# Editing a helical minibinder against a beetle UMP-CMP kinase

The target was UMP-CMP kinase from Tenebrionidae, an enzyme that phosphorylates pyrimidine nucleotides. Its binding site combined glycine-rich loops with helices bearing hydrophobic and charged side chains.

Target sequence: MGHKKVVFVLGPPGVGKGTQCRKIASYYGFVHISAGELLRRERQVRNSVHGELIDSCIKDGKIVPAEITCKLLERHMEESQQDRFLIDGFPRNLENREGWSRTIGDKVEVMFVLFIDCPVEVCIERCLNRGAAAGSGRFDDTIEVIEKRVATHLKETQPTVDYYRELNLLRVVDGNKSEDAVFEDIKLIFNDY

Starting binder, 63 residues with two helices: QTEEEIEEEIKELKRALAKLRKMLAYLEEKGEDGEAIEEIWELIDWFMEELYRLEQELKPMQQ

Predicted starting complex, target first:
């Protein structure tokens, strides 16, 4: 673990974090880890203690504790032959940051935090239009509610973004561009590391 | 007033979640692109987190 390095990749749902992470991984040799996908996959593992805990939280209407997420991230990084990781969708709040500090801490270097910025309306329209092609009118009212809720949730994540900005670890790109244009901006950042 | 506002937000979230889960089920059944599925899951995750927070705020107010 002592030589492992991470970049946290953040941004609103629909901004294309997964797509950009895959491009970065291919171009620079990072290993992409989606925190959400990691949790969902663990639930499918037979006899997983962590999977059973995740299922219990969901059944009880509770949030998965950051410690579980961090233990799965640590295990994944420890098992990898590679030394550089993109962690997509984590951390999003103070509990996540504190869980990282307690579980992983100094074992891994945080290189920087990439925030892919995009207006919520653009992100949600991208995200939902692909799935709503057969029933596009079904989402007219729901889209505005979804946009409002995402905007509200982003305000709740702002302290995490501010935290990394104060540490001079935050790097922001404009996500309101084509996939290729966003990746060109990302390359300008990653080429300095 | 504030309790009523929280209850209304919870109802809105539950309605949005129901529609997102239907879209997710449709995409999974059709074997759609994993990126689209992951984006819908991320929305669900965000909304579940907000729903939990609102429910925790509401409980003390109803006593």
């Amino acid at each position: 673990m002592g030589h492992k390095k991470v970049v946290f990749v953040l941004g609103p749902p629909g901004v294309g974090k997964g797509t950009q992470c895959r491009k970065i991984a291919s171009y620079y040799g990072f290993v992409h880890i989606s925190a959400g996908e990691l949790l969902r996959r663990e639930r499918q593992v037979r006899n997983s203690v962590h999977g059973e805990l995740i299922d219990s939280c969901i059944k009880d209407g509770k949030i998965v504790p950051a410690e579980i997420t961090c233990k799965l991230l640590e295990r994944h990084m420890e098992e990898s032959q590679q030394d550089r990781f993109l962690i997509d969708g984590f951390p999003r709040n103070l509990e996540n940051r504190e869980g990282w500090s307690r579980t992983i801490g100094d074992k891994v270097e945080v290189m920087f935090v990439l925030f892919i910025d995009c207006p919520v309306e653009v992100c949600i329209e991208r995200c939902l239009n692909r799935g709503a092609a057969a029933g596009s009118g079904r989402f007219d009212d729901t889209i505005e509610v979804i946009e409002k809720r995402v905007a509200t949730h982003l305000k709740e994540t702002q302290p995490t973004v501010d935290y990394y900005r104060e540490l001079n670890l935050l790097r922001v790109v404009d996500g309101n561009k084509s996939e290729d244009a966003v990746f060109e901006d990302i390359k300008l950042i990653f080429n300095d590391y | 007033q504030t309790e009523e506002e929280i209850e209304e937000e919870i109802k809105e979230l539950k309605r949005a979640l129901a529609k997102l889960r239907k879209m997710l089920a449709y995409l999974e059944e059709k074997g759609e692109d994993g990126e689209a599925i992951e984006e819908i899951w991320e929305l669900i995750d965000w909304f579940m987190e907000e729903l939990y927070r609102l429910e925790q705020e509401l409980k003390p107010m109803q006593q």

All structures and effects on binding were computed, not measured. Each mutant was made from the running best, initially the starting binder, and compared with it.

## The target's Ile146 face and Lys62 loop

The mutant combining p.Ile40Phe and p.Phe47Asp ranked far worse and could not be placed reliably on the target. In the binder's second helix, Ile40 had only grazed target Cys127 and Leu128, while Phe47 had rested on target Ile146, Arg149 and Val150. Burying a carboxylate against that largely hydrophobic surface was a plausible cost.

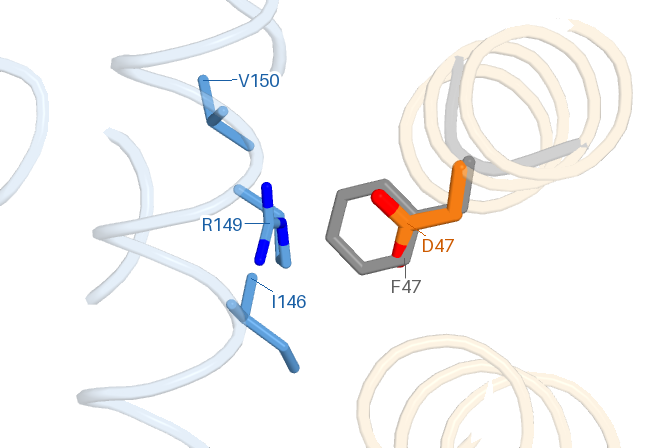
The p.Phe47Asp edit, laid onto the earlier design's pose, is shown with target Ile146, Arg149 and Val150 (old side chain gray, new orange, target blue). The close-ups each come from a single predicted structure, whose polar contacts are dashed; the description keeps to bonds found in a majority of the models.

With p.Glu9Trp and p.Tyr52Asn, the modelled interface deteriorated. Binder Trp9, in the first helix, still touched target Arg149 but could not form glutamate's salt bridge. Binder Asn52 kept tyrosine's contacts with target Lys62 and Ile63 and added Gly61, so the lost charge pair seemed the likelier cause.

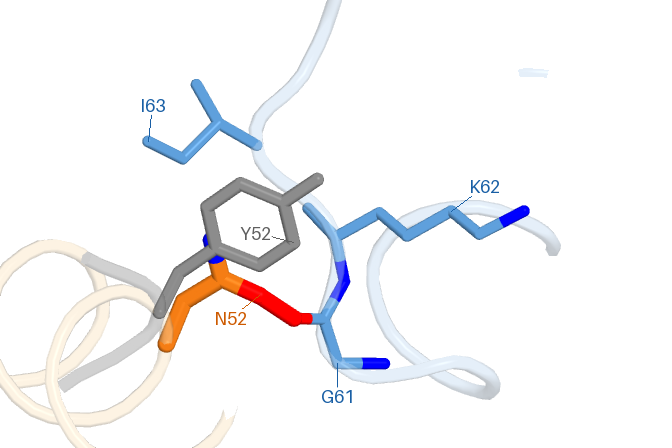
The p.Tyr52Asn edit is shown with target Gly61, Lys62 and Ile63.

The pair p.Glu39Gln and p.Tyr52Leu scored about level with the running best. Binder residue 39 moved from target Gly14 to Cys127, and Leu52 lay against target Ile58, Gly61 and Lys62. An aromatic ring appeared dispensable at position 52.

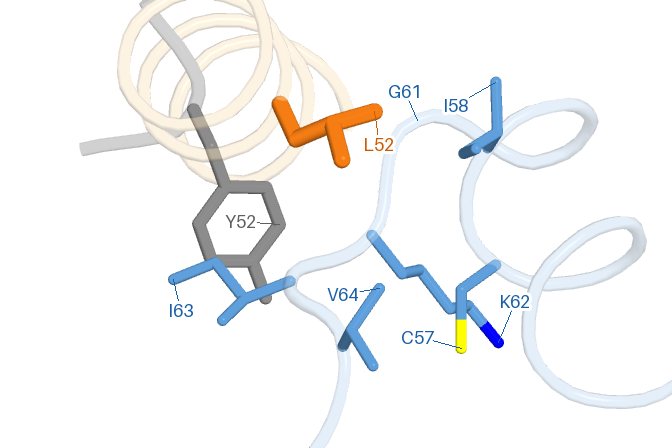
The p.Tyr52Leu edit is shown with target Ile58, Gly61, Lys62, Ile63 and their neighbours.

Together, p.Glu9Lys and p.Phe47Lys were predicted to destabilize the complex severely, leaving no dependable pose. Both original side chains had contacted target Arg149. Lysines there would probably repel it, besides removing a salt bridge and hydrophobic packing.

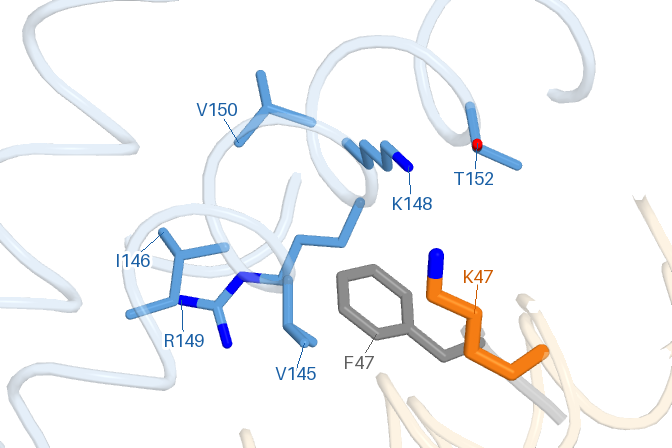
The p.Phe47Lys edit is shown with the target segment around Ile146, Arg149 and Val150.

## The target's Pro13 loop and nearby polar surface

A mutant carrying p.Ala16Ile, p.Glu39Ile, p.Glu42Lys and p.Leu43Phe scored far below the running best, and its position was uncertain. Binder Glu42 had paired with target Lys17, so reversing its charge probably introduced repulsion. Larger or branched groups might also have crowded the target where binder Leu43 met Pro13 and Cys127, Glu39 met Gly14, and Ala16 approached Thr142 and Ile146.

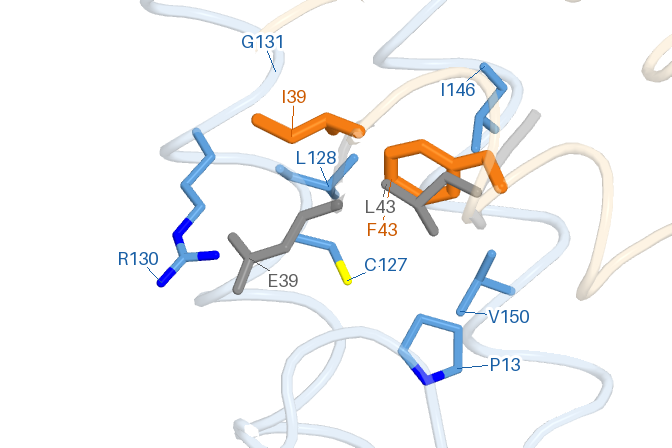
The p.Leu43Phe and p.Glu39Ile edits are shown with target residues including Pro13, Cys127 and Arg130.

Combining p.Met23Leu, p.Glu39Leu, p.Phe47Tyr and p.Glu49Pro was predicted to weaken binding greatly, with no trustworthy pose. Proline could distort the second helix and could not reproduce binder Glu49's salt bridge to target Arg92 or hydrogen bond to His153. Tyrosine brought a hydroxyl toward the target's Ile146 patch. The leucines replaced residues touching target Leu128 and Gly14, with unknown effect.

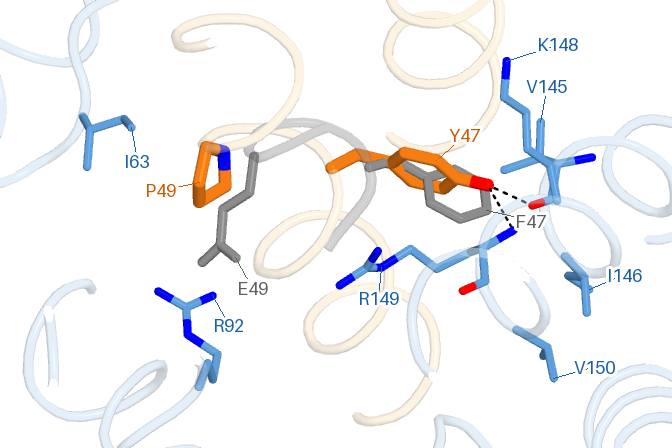
The p.Phe47Tyr and p.Glu49Pro edits are shown with target residues including Ile63, Arg92, Ile146 and Arg149.

The p.Glu35Met and p.Glu38Ile mutant ranked far worse, and no convincing complex emerged. Binder Glu35 had hydrogen-bonded to target Thr19 and paired with Arg22, while binder Glu38 had paired with target Arg40. Losing these polar partners apparently outweighed any relief of repulsion from target Glu37.

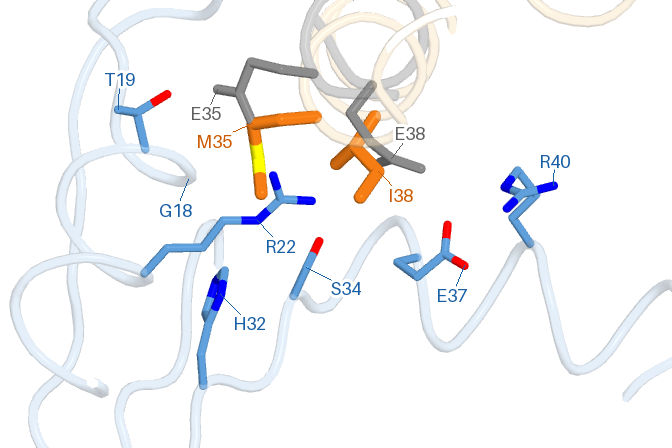
The p.Glu35Met and p.Glu38Ile edits are shown with target residues including Thr19, Arg22, Glu37 and Arg40.

## The target's Arg130 loop and flanking helices

With p.Met23Arg and p.Phe47Leu, the modelled interface improved greatly, and this mutant became the running best. Binder Met23 had simply leaned on target Leu128. Arginine hydrogen-bonded to target Ser136 and the backbone of Leu128 and Gly137, and lay against Phe139. Its long side chain and multiple donors suited a loop with exposed carbonyls. Binder Leu47 kept target Ile146 and Arg149 but no longer reached Val150. Neither edit was tested alone, so the gain belonged to the pair.

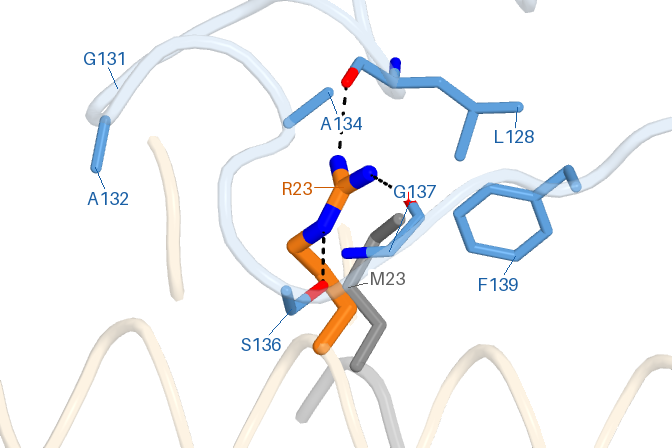
The p.Met23Arg edit is shown with target residues including Leu128, Ser136, Gly137 and Phe139.

Adding p.Tyr26Lys and p.Ala36Leu left the ranking essentially unchanged. Binder Lys26 gave up tyrosine's contacts with target Ala132 and Ser136, whereas Leu36 retained target Arg130 and also reached Cys127. The changes may have cancelled, or both may have mattered little.

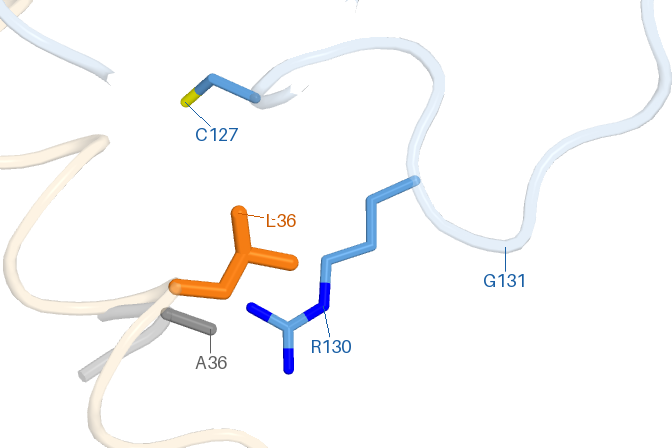
The p.Ala36Leu edit is shown with target Cys127, Arg130 and Gly131.

The mutant with p.Glu35Val and p.Glu50Asp was predicted to bind more weakly. Binder Val35 lost the hydrogen bond to target Thr19 and the salt bridge to Arg22. Binder Asp50 still paired with target Arg149 but no longer touched Thr152 or hydrogen-bonded to His153. Both positions seemed to need polar groups with sufficient reach.

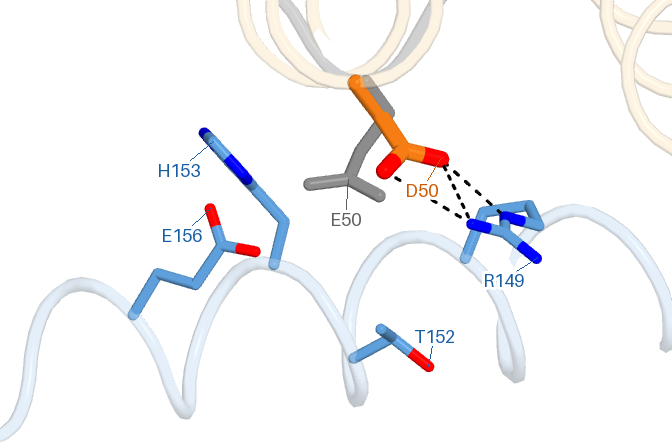
The p.Glu50Asp edit is shown with target Arg149, Thr152, His153 and Glu156.

The edits p.Glu9Tyr and p.Glu39Asp gave a mutant that scored below the running best. Binder Tyr9 touched target Arg149 but forfeited glutamate's salt bridges to it and Lys148. Binder Asp39 preserved the charge pair with target Arg130, pointing to position 9 as the more probable source of the loss.

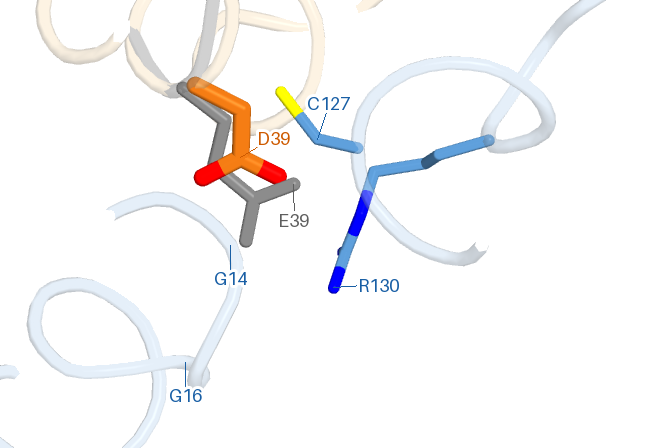
The p.Glu39Asp edit is shown with target Gly14, Gly16, Cys127 and Arg130.

## The target's Val150 pocket and Thr142 helix

Introducing p.Leu20Tyr and p.Trp46Tyr was predicted to destabilize the complex markedly. Binder Trp46 had spanned target Pro12, Pro13, Arg92, Val150, His153 and Leu154. The smaller tyrosine missed Pro12 and Leu154, probably underfilling the pocket. Binder Tyr20 gained a hydrogen bond to target Thr142 and contact with Leu128, but lost Phe139.

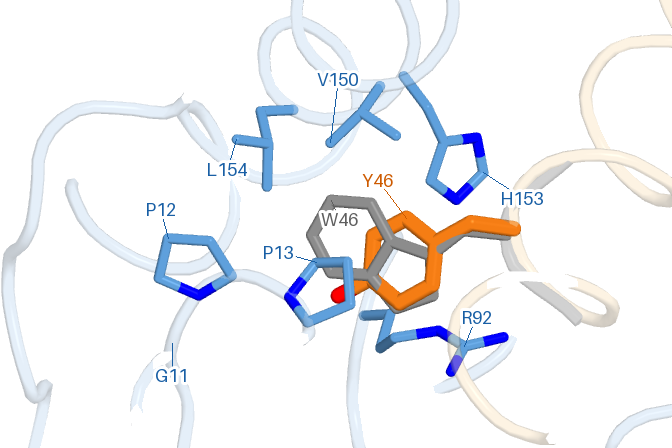
The p.Trp46Tyr edit is shown with target Gly11, Pro12, Pro13, Arg92, Val150, His153 and Leu154.

A mutant bearing p.Ala16Leu and p.Asp45Asn ranked worse. Binder Leu16 extended alanine's contact with target Ile146 to Thr142 and Val145, but binder Leu20 lost Ile146, suggesting that the extra bulk shifted the first helix. Neutral Asn45 also gave up aspartate's salt bridge to target Arg40.

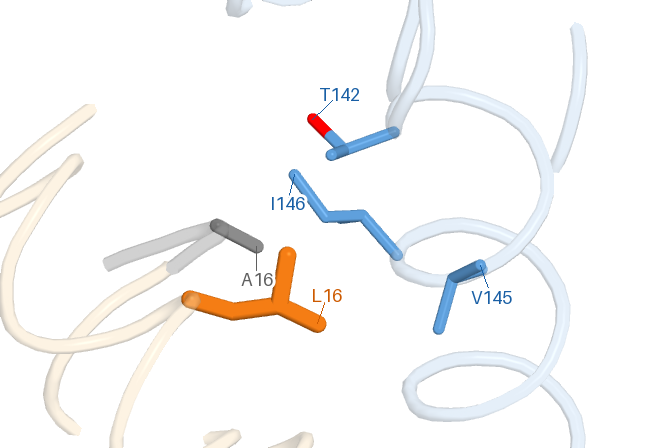
The p.Ala16Leu edit is shown with target Thr142, Val145 and Ile146.

## Around the target's Arg92 and Arg149

The combination of p.Ala36Pro, p.Glu39Asp, p.Trp41Glu and p.Glu49His made no appreciable difference to predicted binding. Binder Pro36, near the start of its helix where proline is better tolerated, still touched target Arg130, and Asp39 still paired with it. Binder Glu41 added a salt bridge to target Arg40, while Glu38 lost its own. Binder His49 replaced the salt bridge to target Arg92 with a hydrogen bond.

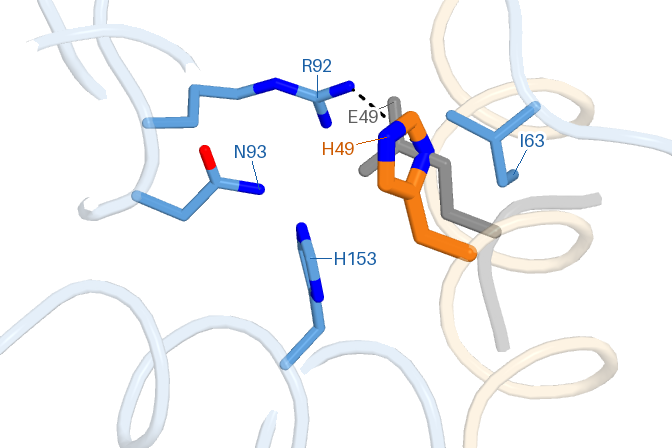
The p.Glu49His edit is shown with target Ile63, Arg92, Asn93 and His153.

The mutant with p.Tyr26Glu, p.Glu35Gln, p.Ile40Met and p.Glu49Gln was predicted to bind more tightly and became the running best. Binder Gln35 hydrogen-bonded to target Thr19 and Arg22, and Gln49 to target Arg92 and His153. Each traded a salt bridge for neutral bonding at the same reach, perhaps lowering the cost of shedding water. Binder Glu26 only brushed target Ser136, and Met40, like isoleucine, hardly met the target. The contacts did not single out a cause.

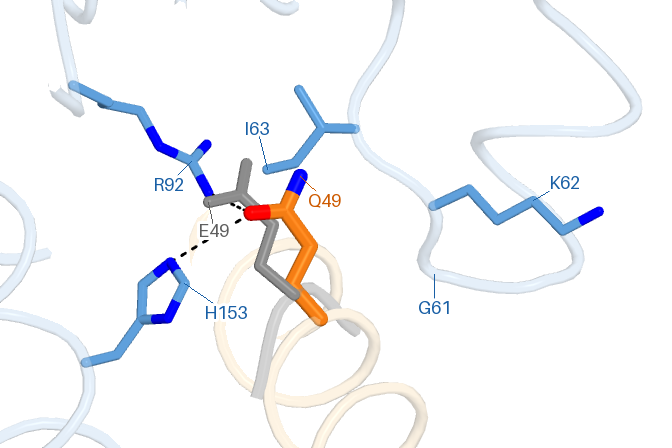
The p.Glu49Gln edit is shown with target Gly61, Lys62, Ile63, Arg92 and His153.

With p.Arg23Gln and p.Leu47Tyr, the modelled interface deteriorated sharply. Binder Gln23 lost arginine's backbone hydrogen bonds to target Leu128 and Gly137 and its contact with Phe139. Binder Tyr47 reached target Val150 and hydrogen-bonded to the backbone of Val145 and Ile146, but binder Glu9, Glu12 and Ala16 each lost a contact. The bulkier ring may have displaced the first helix.

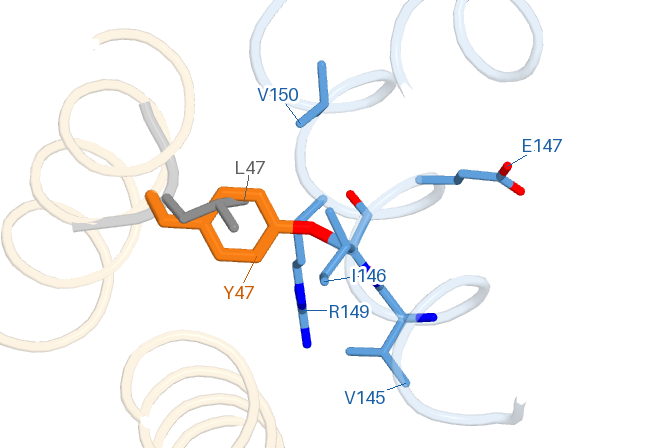
The p.Leu47Tyr edit is shown with target Val145, Ile146, Glu147, Arg149 and Val150.

## The overall interface

The best design carried p.Met23Arg, p.Tyr26Glu, p.Glu35Gln, p.Ile40Met, p.Phe47Leu and p.Glu49Gln. It ranked far better than the starting binder, and its interface was predicted with confidence.

Final sequence: QTEEEIEEEIKELKRALAKLRKRLAELEEKGEDGQAIEEMWELIDWLMQELYRLEQELKPMQQ

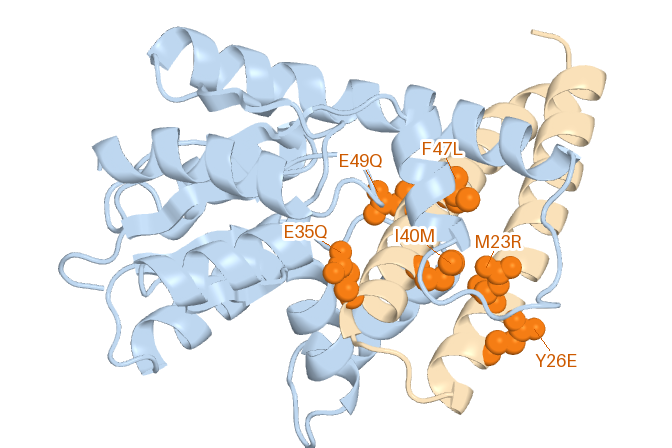
The whole final complex is shown with the target pale blue, the binder pale orange and side chains differing from the start as orange spheres.

Because edits always came in groups, preferences at single positions remained inferences. The predictions favored a hydrophobic centre on the binder: a large Trp46 between target Pro13 and Val150, with Leu20, Leu43, Leu47 and a small Ala16 around target Ile146. At the edges, they favored binder Arg23 donating hydrogen bonds to the target's loop backbone, and glutamates at binder positions 9, 42 and 50 facing target Lys148, Lys17 and Arg149. Binder positions 35 and 49 suited long polar side chains, with glutamines in the best design, while positions 26, 36 and 52 appeared more permissive.

The predictions disfavored charge or tyrosine at binder position 47, loss of the acid at 9, nonpolar residues at 35, extra bulk at 16, a smaller ring at 46, proline in mid-helix, and lysines facing the target's positive charges.